Editing a minibinder against a ChrR-like cupin

The target is a ChrR-like cupin domain-containing protein from Bacillales, and the sequence used may be just one domain of it.

Target sequence: MNLEAKEFIKILKDNEQLWNDSELVGSKIKSYWGNEDEKEVFIAKFAPDTFVPLHDHPGREFTYVLKGEMRVNNKEFYTGDFLTAGPGDCHEILFVKETVCLIITEKNIQFIN

Starting binder, 91 residues: VSEEIKKEAKKIAKKFGVPEKTAVMNLVAGIYVLINAYMREAGEESDHTKEEMKKILEKEKKKLVEHFSNFGYNKEYVEALLDAAEKIILS

Modelled complex:
């Protein structure tokens, strides 16, 4: 029992994780966990003035603002705020300040033309 | 996404070896960011000619290139994205 619990627990130290570029200019990520089904848990850091174009969420996404200020469909979110988005919840995001978020996604987002 | 955006993004994607969808996303983002910077600098009243508009856009573009390259992105790539964004805005 405890051997199986040990196999289910992973400890990831922040100072051992590297910032990596994302596809979005202005964004860097620290990936903590992911699987073959696109599920991911990561920290994202955004420069001020970074913009995420309009996108949908094929799976449920959870975002916790660890630090900063962003506008999601022009609605303001600050340090400590939380949002969740699922299929049909289309939004765009402007990062007003340097912002760090914990992000948990079930599926990759889909950009809308 | 307009055909002009797709056309410019394809050039950027080929030059920098990135997926076309990535280049489209970043070009759309670049257009938004550059327009916002222009609007902040130009103010509410803007009966600017294209020449005056280009002057402001060039200034703001240089600031944004430095801004994003200081965050760790390749300067030439950011320049290409914002050059294309400016071209599209002025078209």

The site on the target includes the loop from D21 to G26, the strand residues S27 and K28, much of the stretch from K45 to P53, and L94, E98, F111 and N113. The binder meets it mainly with helices 2 and 3 and the loop after helix 3.

All structures and outcomes here, however plausible, are predictions and have not been measured. Each design is made from, and compared with, the template, meaning the best design so far. Edits always refer to binder residues.

1. T22->Q ranks far lower than the starting design. The binder's T22, in helix 2, rests against the target's E23, and with glutamine the complex has no reliable predicted arrangement. The longer side chain may fit poorly beside this target loop.

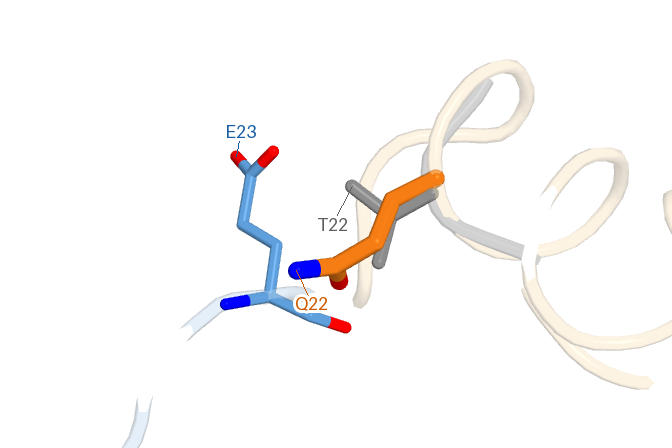
T22->Q near the target's E23, overlaid on the template's pose, with the old side chain gray, the new one orange and the target blue. Each close-up shows one of several predicted models, with close polar atoms joined by dashes; the text follows the consensus of the predictions, so the two can differ.

2. With Y73->W, predicted affinity rises sharply. In the binder loop after helix 3, tyrosine lies against the target's D21 and L24 through S27, hydrogen bonding to the backbone of S22, L24 and S27. Tryptophan covers S22 and L24 through S27 and keeps only the S27 bond. Nearby, binder F68 reaches target A47 and binder G72 bonds to target K28, while binder F71 leaves target S27. The broader ring probably gains more by covering the loop than it loses in hydrogen bonds. This design becomes the template.

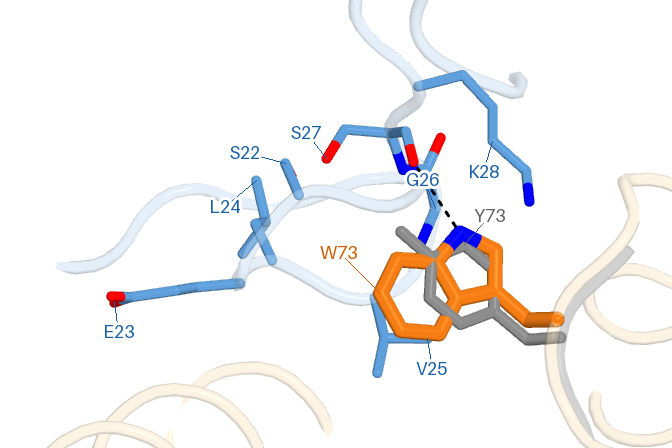
Y73->W with target residues S22 through K28.

3. E60->Q leaves the ranking about the same. Neither side chain at this helix 3 position keeps contact with the target, which may be why removing the charge matters so little. The edit is not kept.

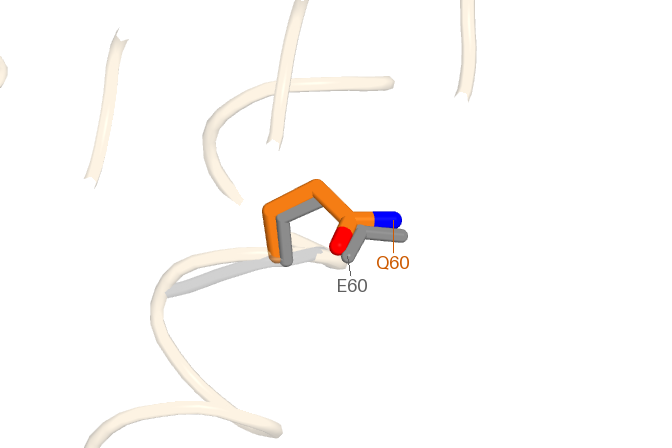
E60->Q, with no target residue near enough to draw.

4. F71->A is computed to be strongly unfavorable. From helix 3, the phenylalanine spans the target's G26, K45, F46, A47 and E98, whereas the alanine design cannot be placed with confidence. A methyl group presumably leaves most of that surface uncovered.

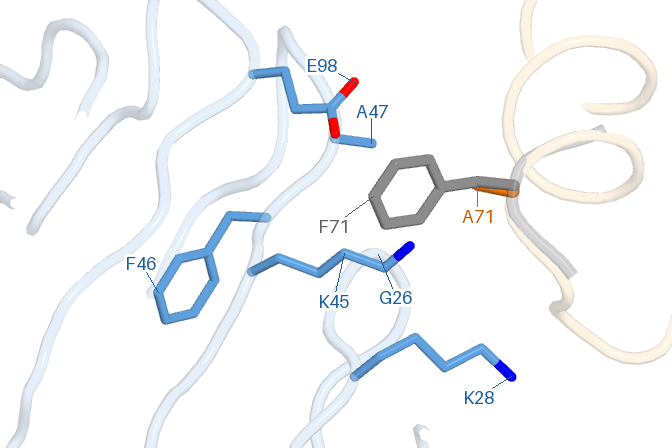
F71->A on the template's pose, among target residues G26, K28, K45, F46, A47 and E98.

5. The Y32->I design is expected to be a much weaker binder. Y32 in helix 2 lies against the target's F51, and no dependable binding mode emerges once it is replaced. Isoleucine is hydrophobic, but it is shorter and branches near the backbone, so it may meet the F51 ring poorly.

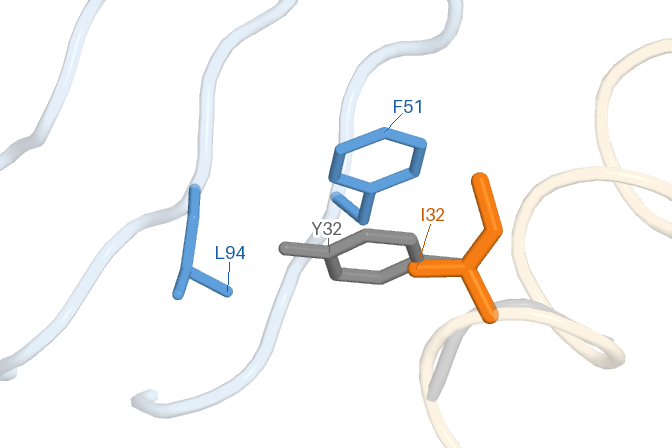
Y32->I on the template's pose, beside the target's F51 and L94.

6. Predicted affinity falls steeply with F68->G + Y77->V. In the template, F68 of helix 3 covers the target's V25, G26, A47 and T50, and Y77 of helix 4 also meets V25. The edited binder's placement is uncertain. Removing both rings probably strips hydrophobic cover from V25, though the effects of the two edits cannot be separated.

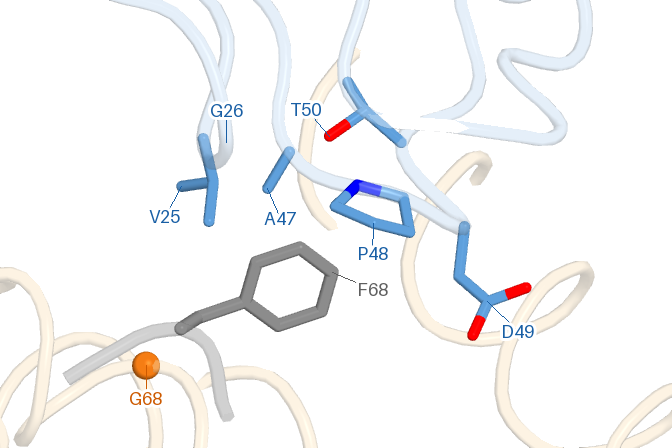
F68->G on the template's pose, with target residues V25, G26 and A47 through T50.

7. G72->Y ranks far lower. The backbone of this loop glycine hydrogen bonds to the target's K28, while tyrosine loses that bond and only grazes D21. Binder F71 also trades target K45 for P48. Glycine allows backbone angles that other residues resist, and the loop may need that freedom.

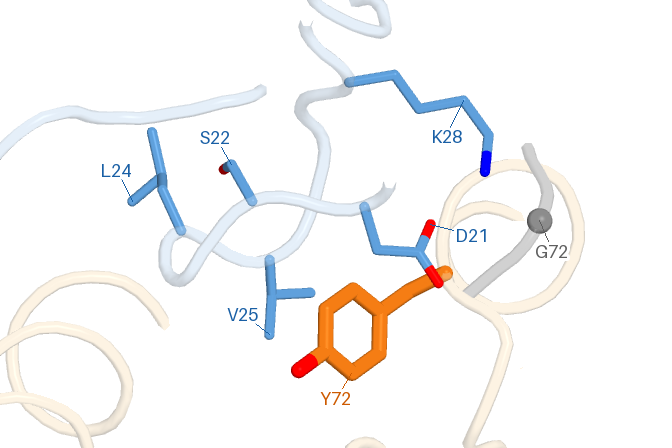
G72->Y with the target's D21, S22, L24, V25 and K28.

8. For A29->V, the computed effect is highly unfavorable. This helix 2 alanine sits against the target's F51 and P53, and with valine the model settles on no trustworthy complex. The likely reason is crowding, since even two extra carbons can hold a closely fitted helix off its partner.

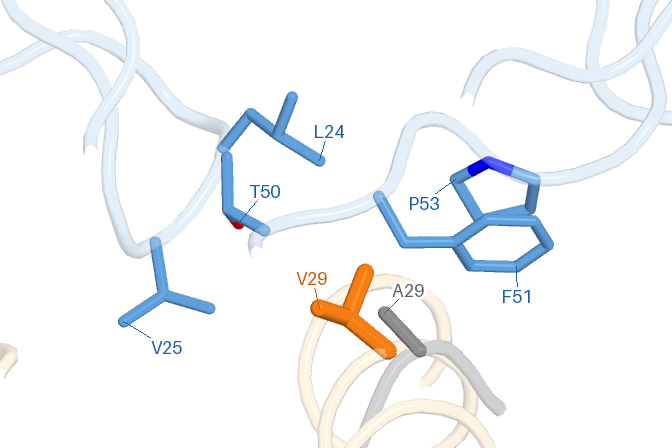
A29->V with the target's L24, V25, T50, F51 and P53.

9. Y32->F + F71->L is expected to give a much weaker binder. In the template, Y32 meets the target's F51 and F71 covers the patch around the target's F46, but the new design has no convincing docked position. One edit removes a hydroxyl and the other a whole ring. Design 4 makes the loss of F71 a plausible cause, although neither edit is tested alone.

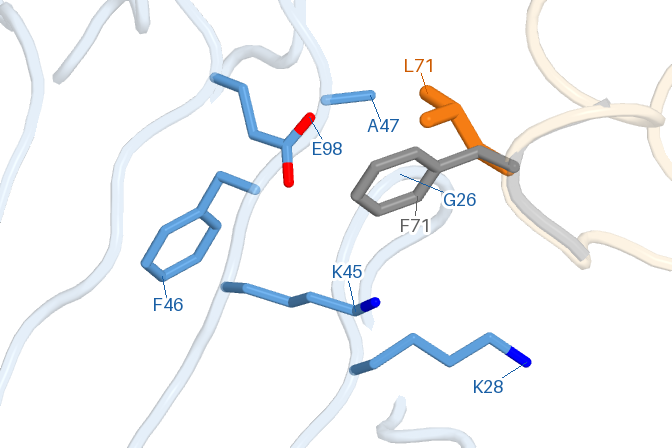
F71->L on the template's pose, among target residues G26, K28, K45, F46, A47 and E98.

10. G30->Q ranks higher and is carried into the new template. The glycine in helix 2 has no lasting target contact, and glutamine merely brushes the target's V25, while a hydrogen bond from binder T22 to target E23 disappears. These contacts hardly explain the gain. Glutamine favors helices more than glycine does, so it may steady helix 2.

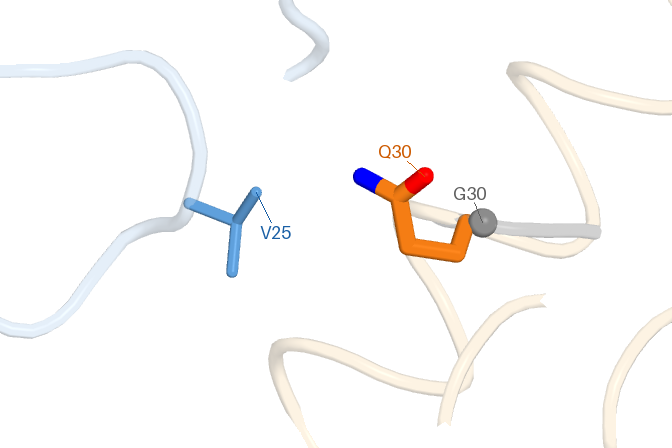
G30->Q beside the target's V25.

11. E60->Q, now made on the updated template, again leaves predicted affinity essentially unchanged. The position still has no persistent contact with the target, and E60 stays.

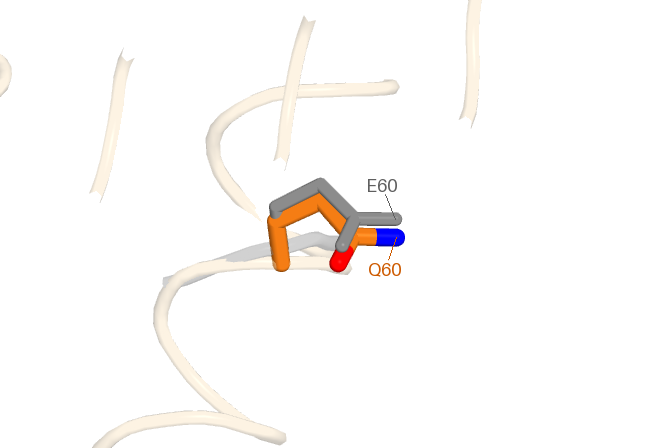
E60->Q, with no target residue in drawing range.

12. Predicted affinity falls with F71->Y. The tyrosine keeps the target's A47 and E98 and picks up P48, but loses G26, K45 and F46. Binder W73 also loses its bond to the backbone of target S27. The added hydroxyl seems to displace the ring and disturb the neighboring binder loop.

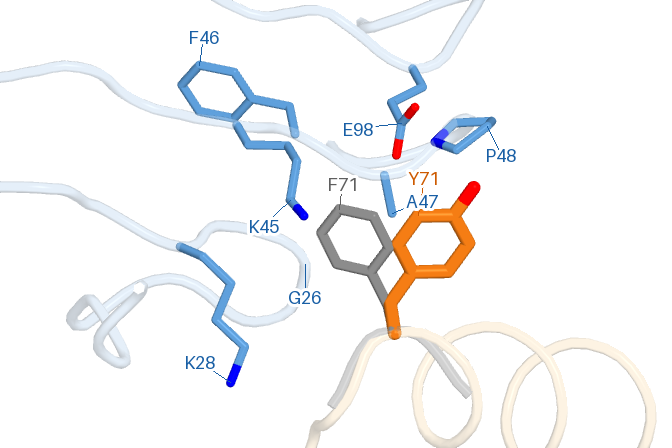
F71->Y with target residues G26, K28, K45 through P48, and E98.

13. F68->Q + V78->I is computed to be very unfavorable. Where F68 covers the target's V25, G26, A47 and T50, glutamine only skims V25. Position 78 in helix 4 has marginal contact with V25 before and after, and binder N26 gains contact with target L24. Swapping the ring for a polar side chain is the likelier cause, but this design does not isolate it.

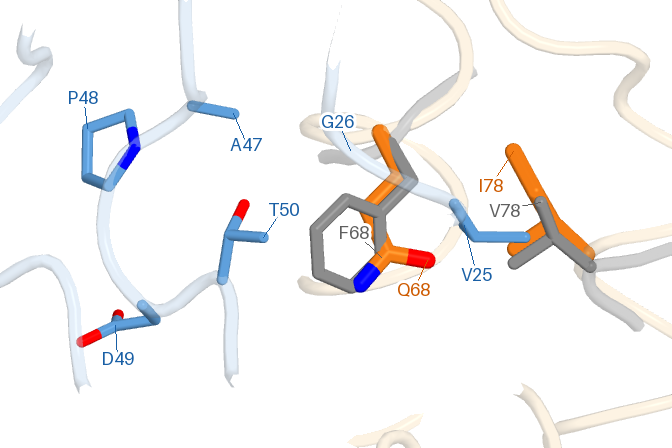
F68->Q + V78->I with target residues V25, G26 and A47 through T50.

14. The I31->R + M39->R design is expected to be a stronger binder, and both edits enter the template. Neither helix 2 position holds a contact with the target before or after, so contacts do not explain the result. Arginine may suit exposed positions better than hydrophobic residues do, or complement the target's net negative charge. Each edit's share is unknown.

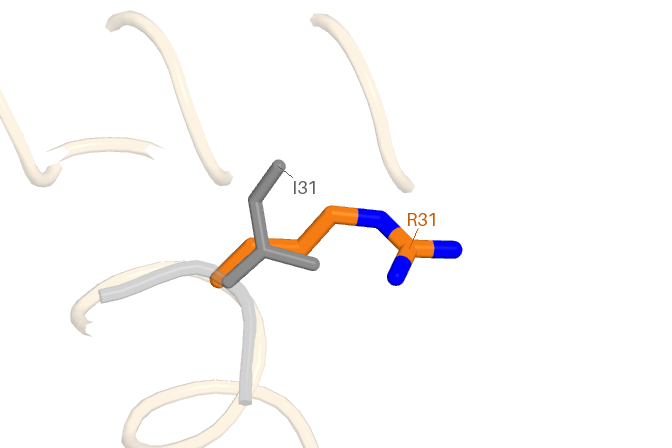
I31->R, with no target residue close enough to show.

15. N26->D ranks lower. The asparagine in helix 2 hydrogen bonds to the backbone of the target's E23 and V25. Aspartate still bonds to and rests on V25, but loses E23. Unlike asparagine, its charged side chain cannot donate a hydrogen bond, which probably accounts for the loss.

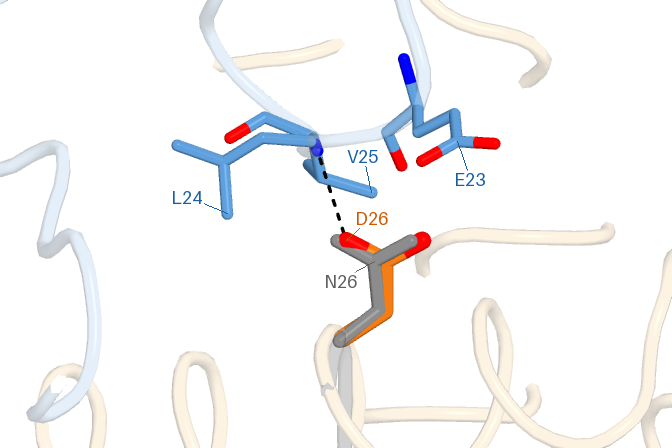
N26->D with the target's E23, L24 and V25.

16. V1->M is computed to be about neutral. Either side chain at the binder's N terminus leans on the target's N113, so the extra length appears to add nothing. The template keeps V1.

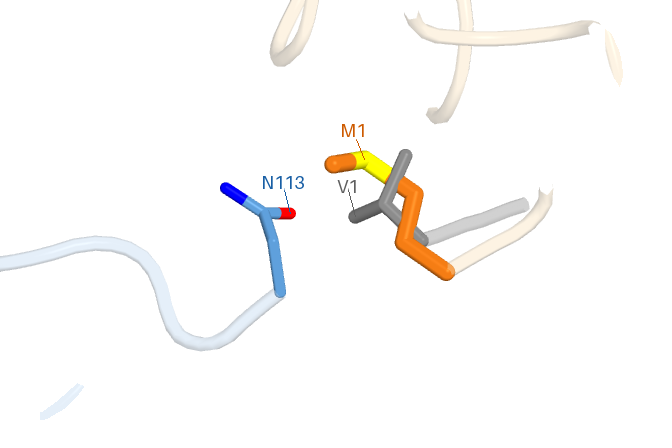
V1->M beside the target's N113.

17. With Y32->M, predicted affinity holds roughly steady. Methionine preserves the contact with the target's F51, although binder A29 no longer touches that ring. Set beside design 5, this suggests that a long, flexible side chain can replace the aromatic one where a short, branched one cannot. The edit is not adopted.

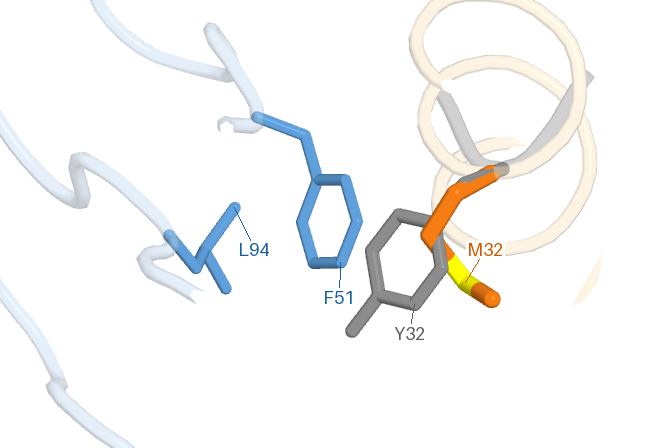
Y32->M beside the target's F51 and L94.

18. F71->Y + L81->R ranks far lower. Tyrosine touches the target's A47 and P48, giving up G26, K28, K45, F46 and E98, while R81 in helix 4 meets target V25 more fully than leucine does. Binder V33 gains contact with target D49, but binder R40 loses its salt bridge to it, and binder W73 loses its bond to target S27. The drop exceeds that in design 12, so R81 may add a penalty, though the templates differ.

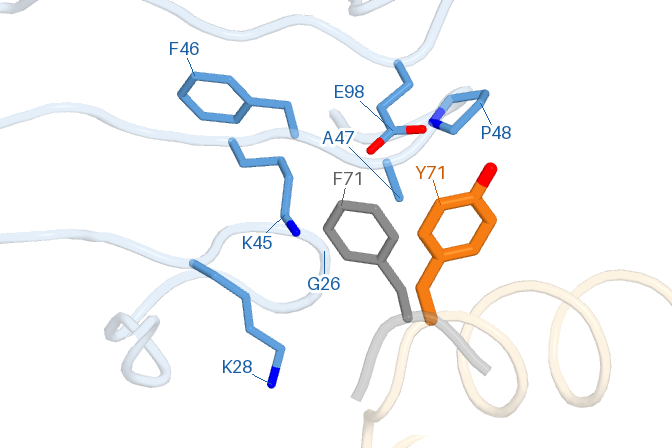
F71->Y among the target's G26, K28, K45 through P48, and E98.

19. V1->H ranks about level with the template and is not retained. Histidine lets go of the target's N113, while binder T22 gains a hydrogen bond to target E23 and binder F68 gains contact with target T50. Either these changes offset one another or the terminal contact matters little.

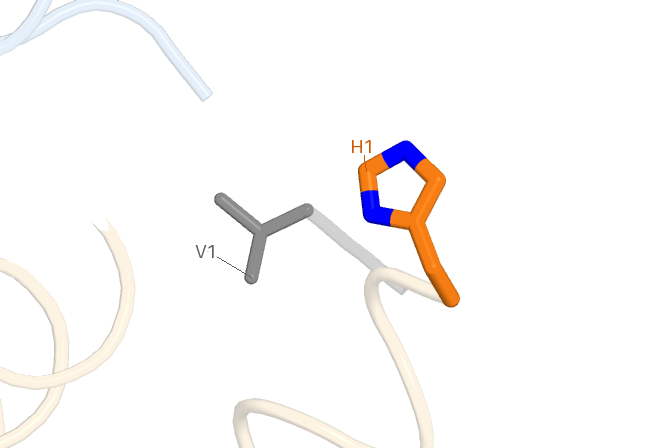
V1->H, with the old binder overlaid on the new pose and no target residue near enough to draw.

The best design overall is design 14, which carries G30->Q + I31->R + M39->R + Y73->W. It ranks far higher than the start, and its interface is predicted with confidence.

Final sequence: VSEEIKKEAKKIAKKFGVPEKTAVMNLVAQRYVLINAYRREAGEESDHTKEEMKKILEKEKKKLVEHFSNFGWNKEYVEALLDAAEKIILS

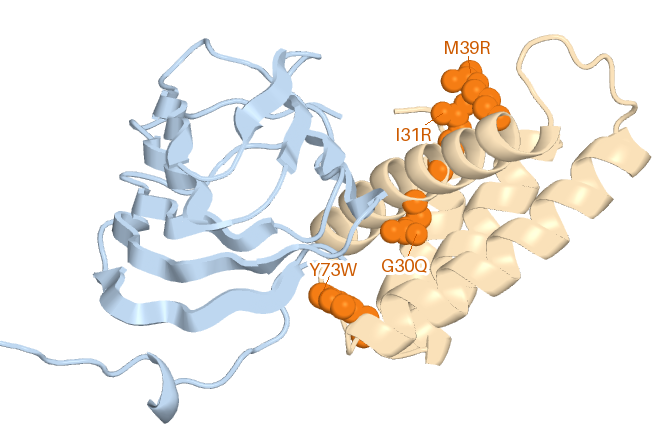
The final complex, with the target pale blue, the binder pale orange and side chains that differ from the start as orange spheres.

Against this target, the predictions favor a cluster of aromatic binder residues. Tryptophan at 73 covers the target's D21 to S27 segment, and phenylalanine at 71 fits the patch around the target's F46, where even an added hydroxyl is unfavorable. Phenylalanine at 68 also appears important over the target's V25, G26 and A47, though it is changed only alongside other edits.

Along binder helix 2, they favor threonine over glutamine at 22, asparagine at 26 to bond with the target's backbone, a small alanine at 29, and tyrosine or methionine at 32 to reach the target's F51. Glutamine at 30 and the arginine pair at 31 and 39 raise predicted affinity with little or no direct contact, while positions 1 and 60 tolerate the edits tried. The predictions argue against shrinking the aromatic cluster, adding bulk at binder A29 or G72, or placing aspartate at 26 or isoleucine at 32.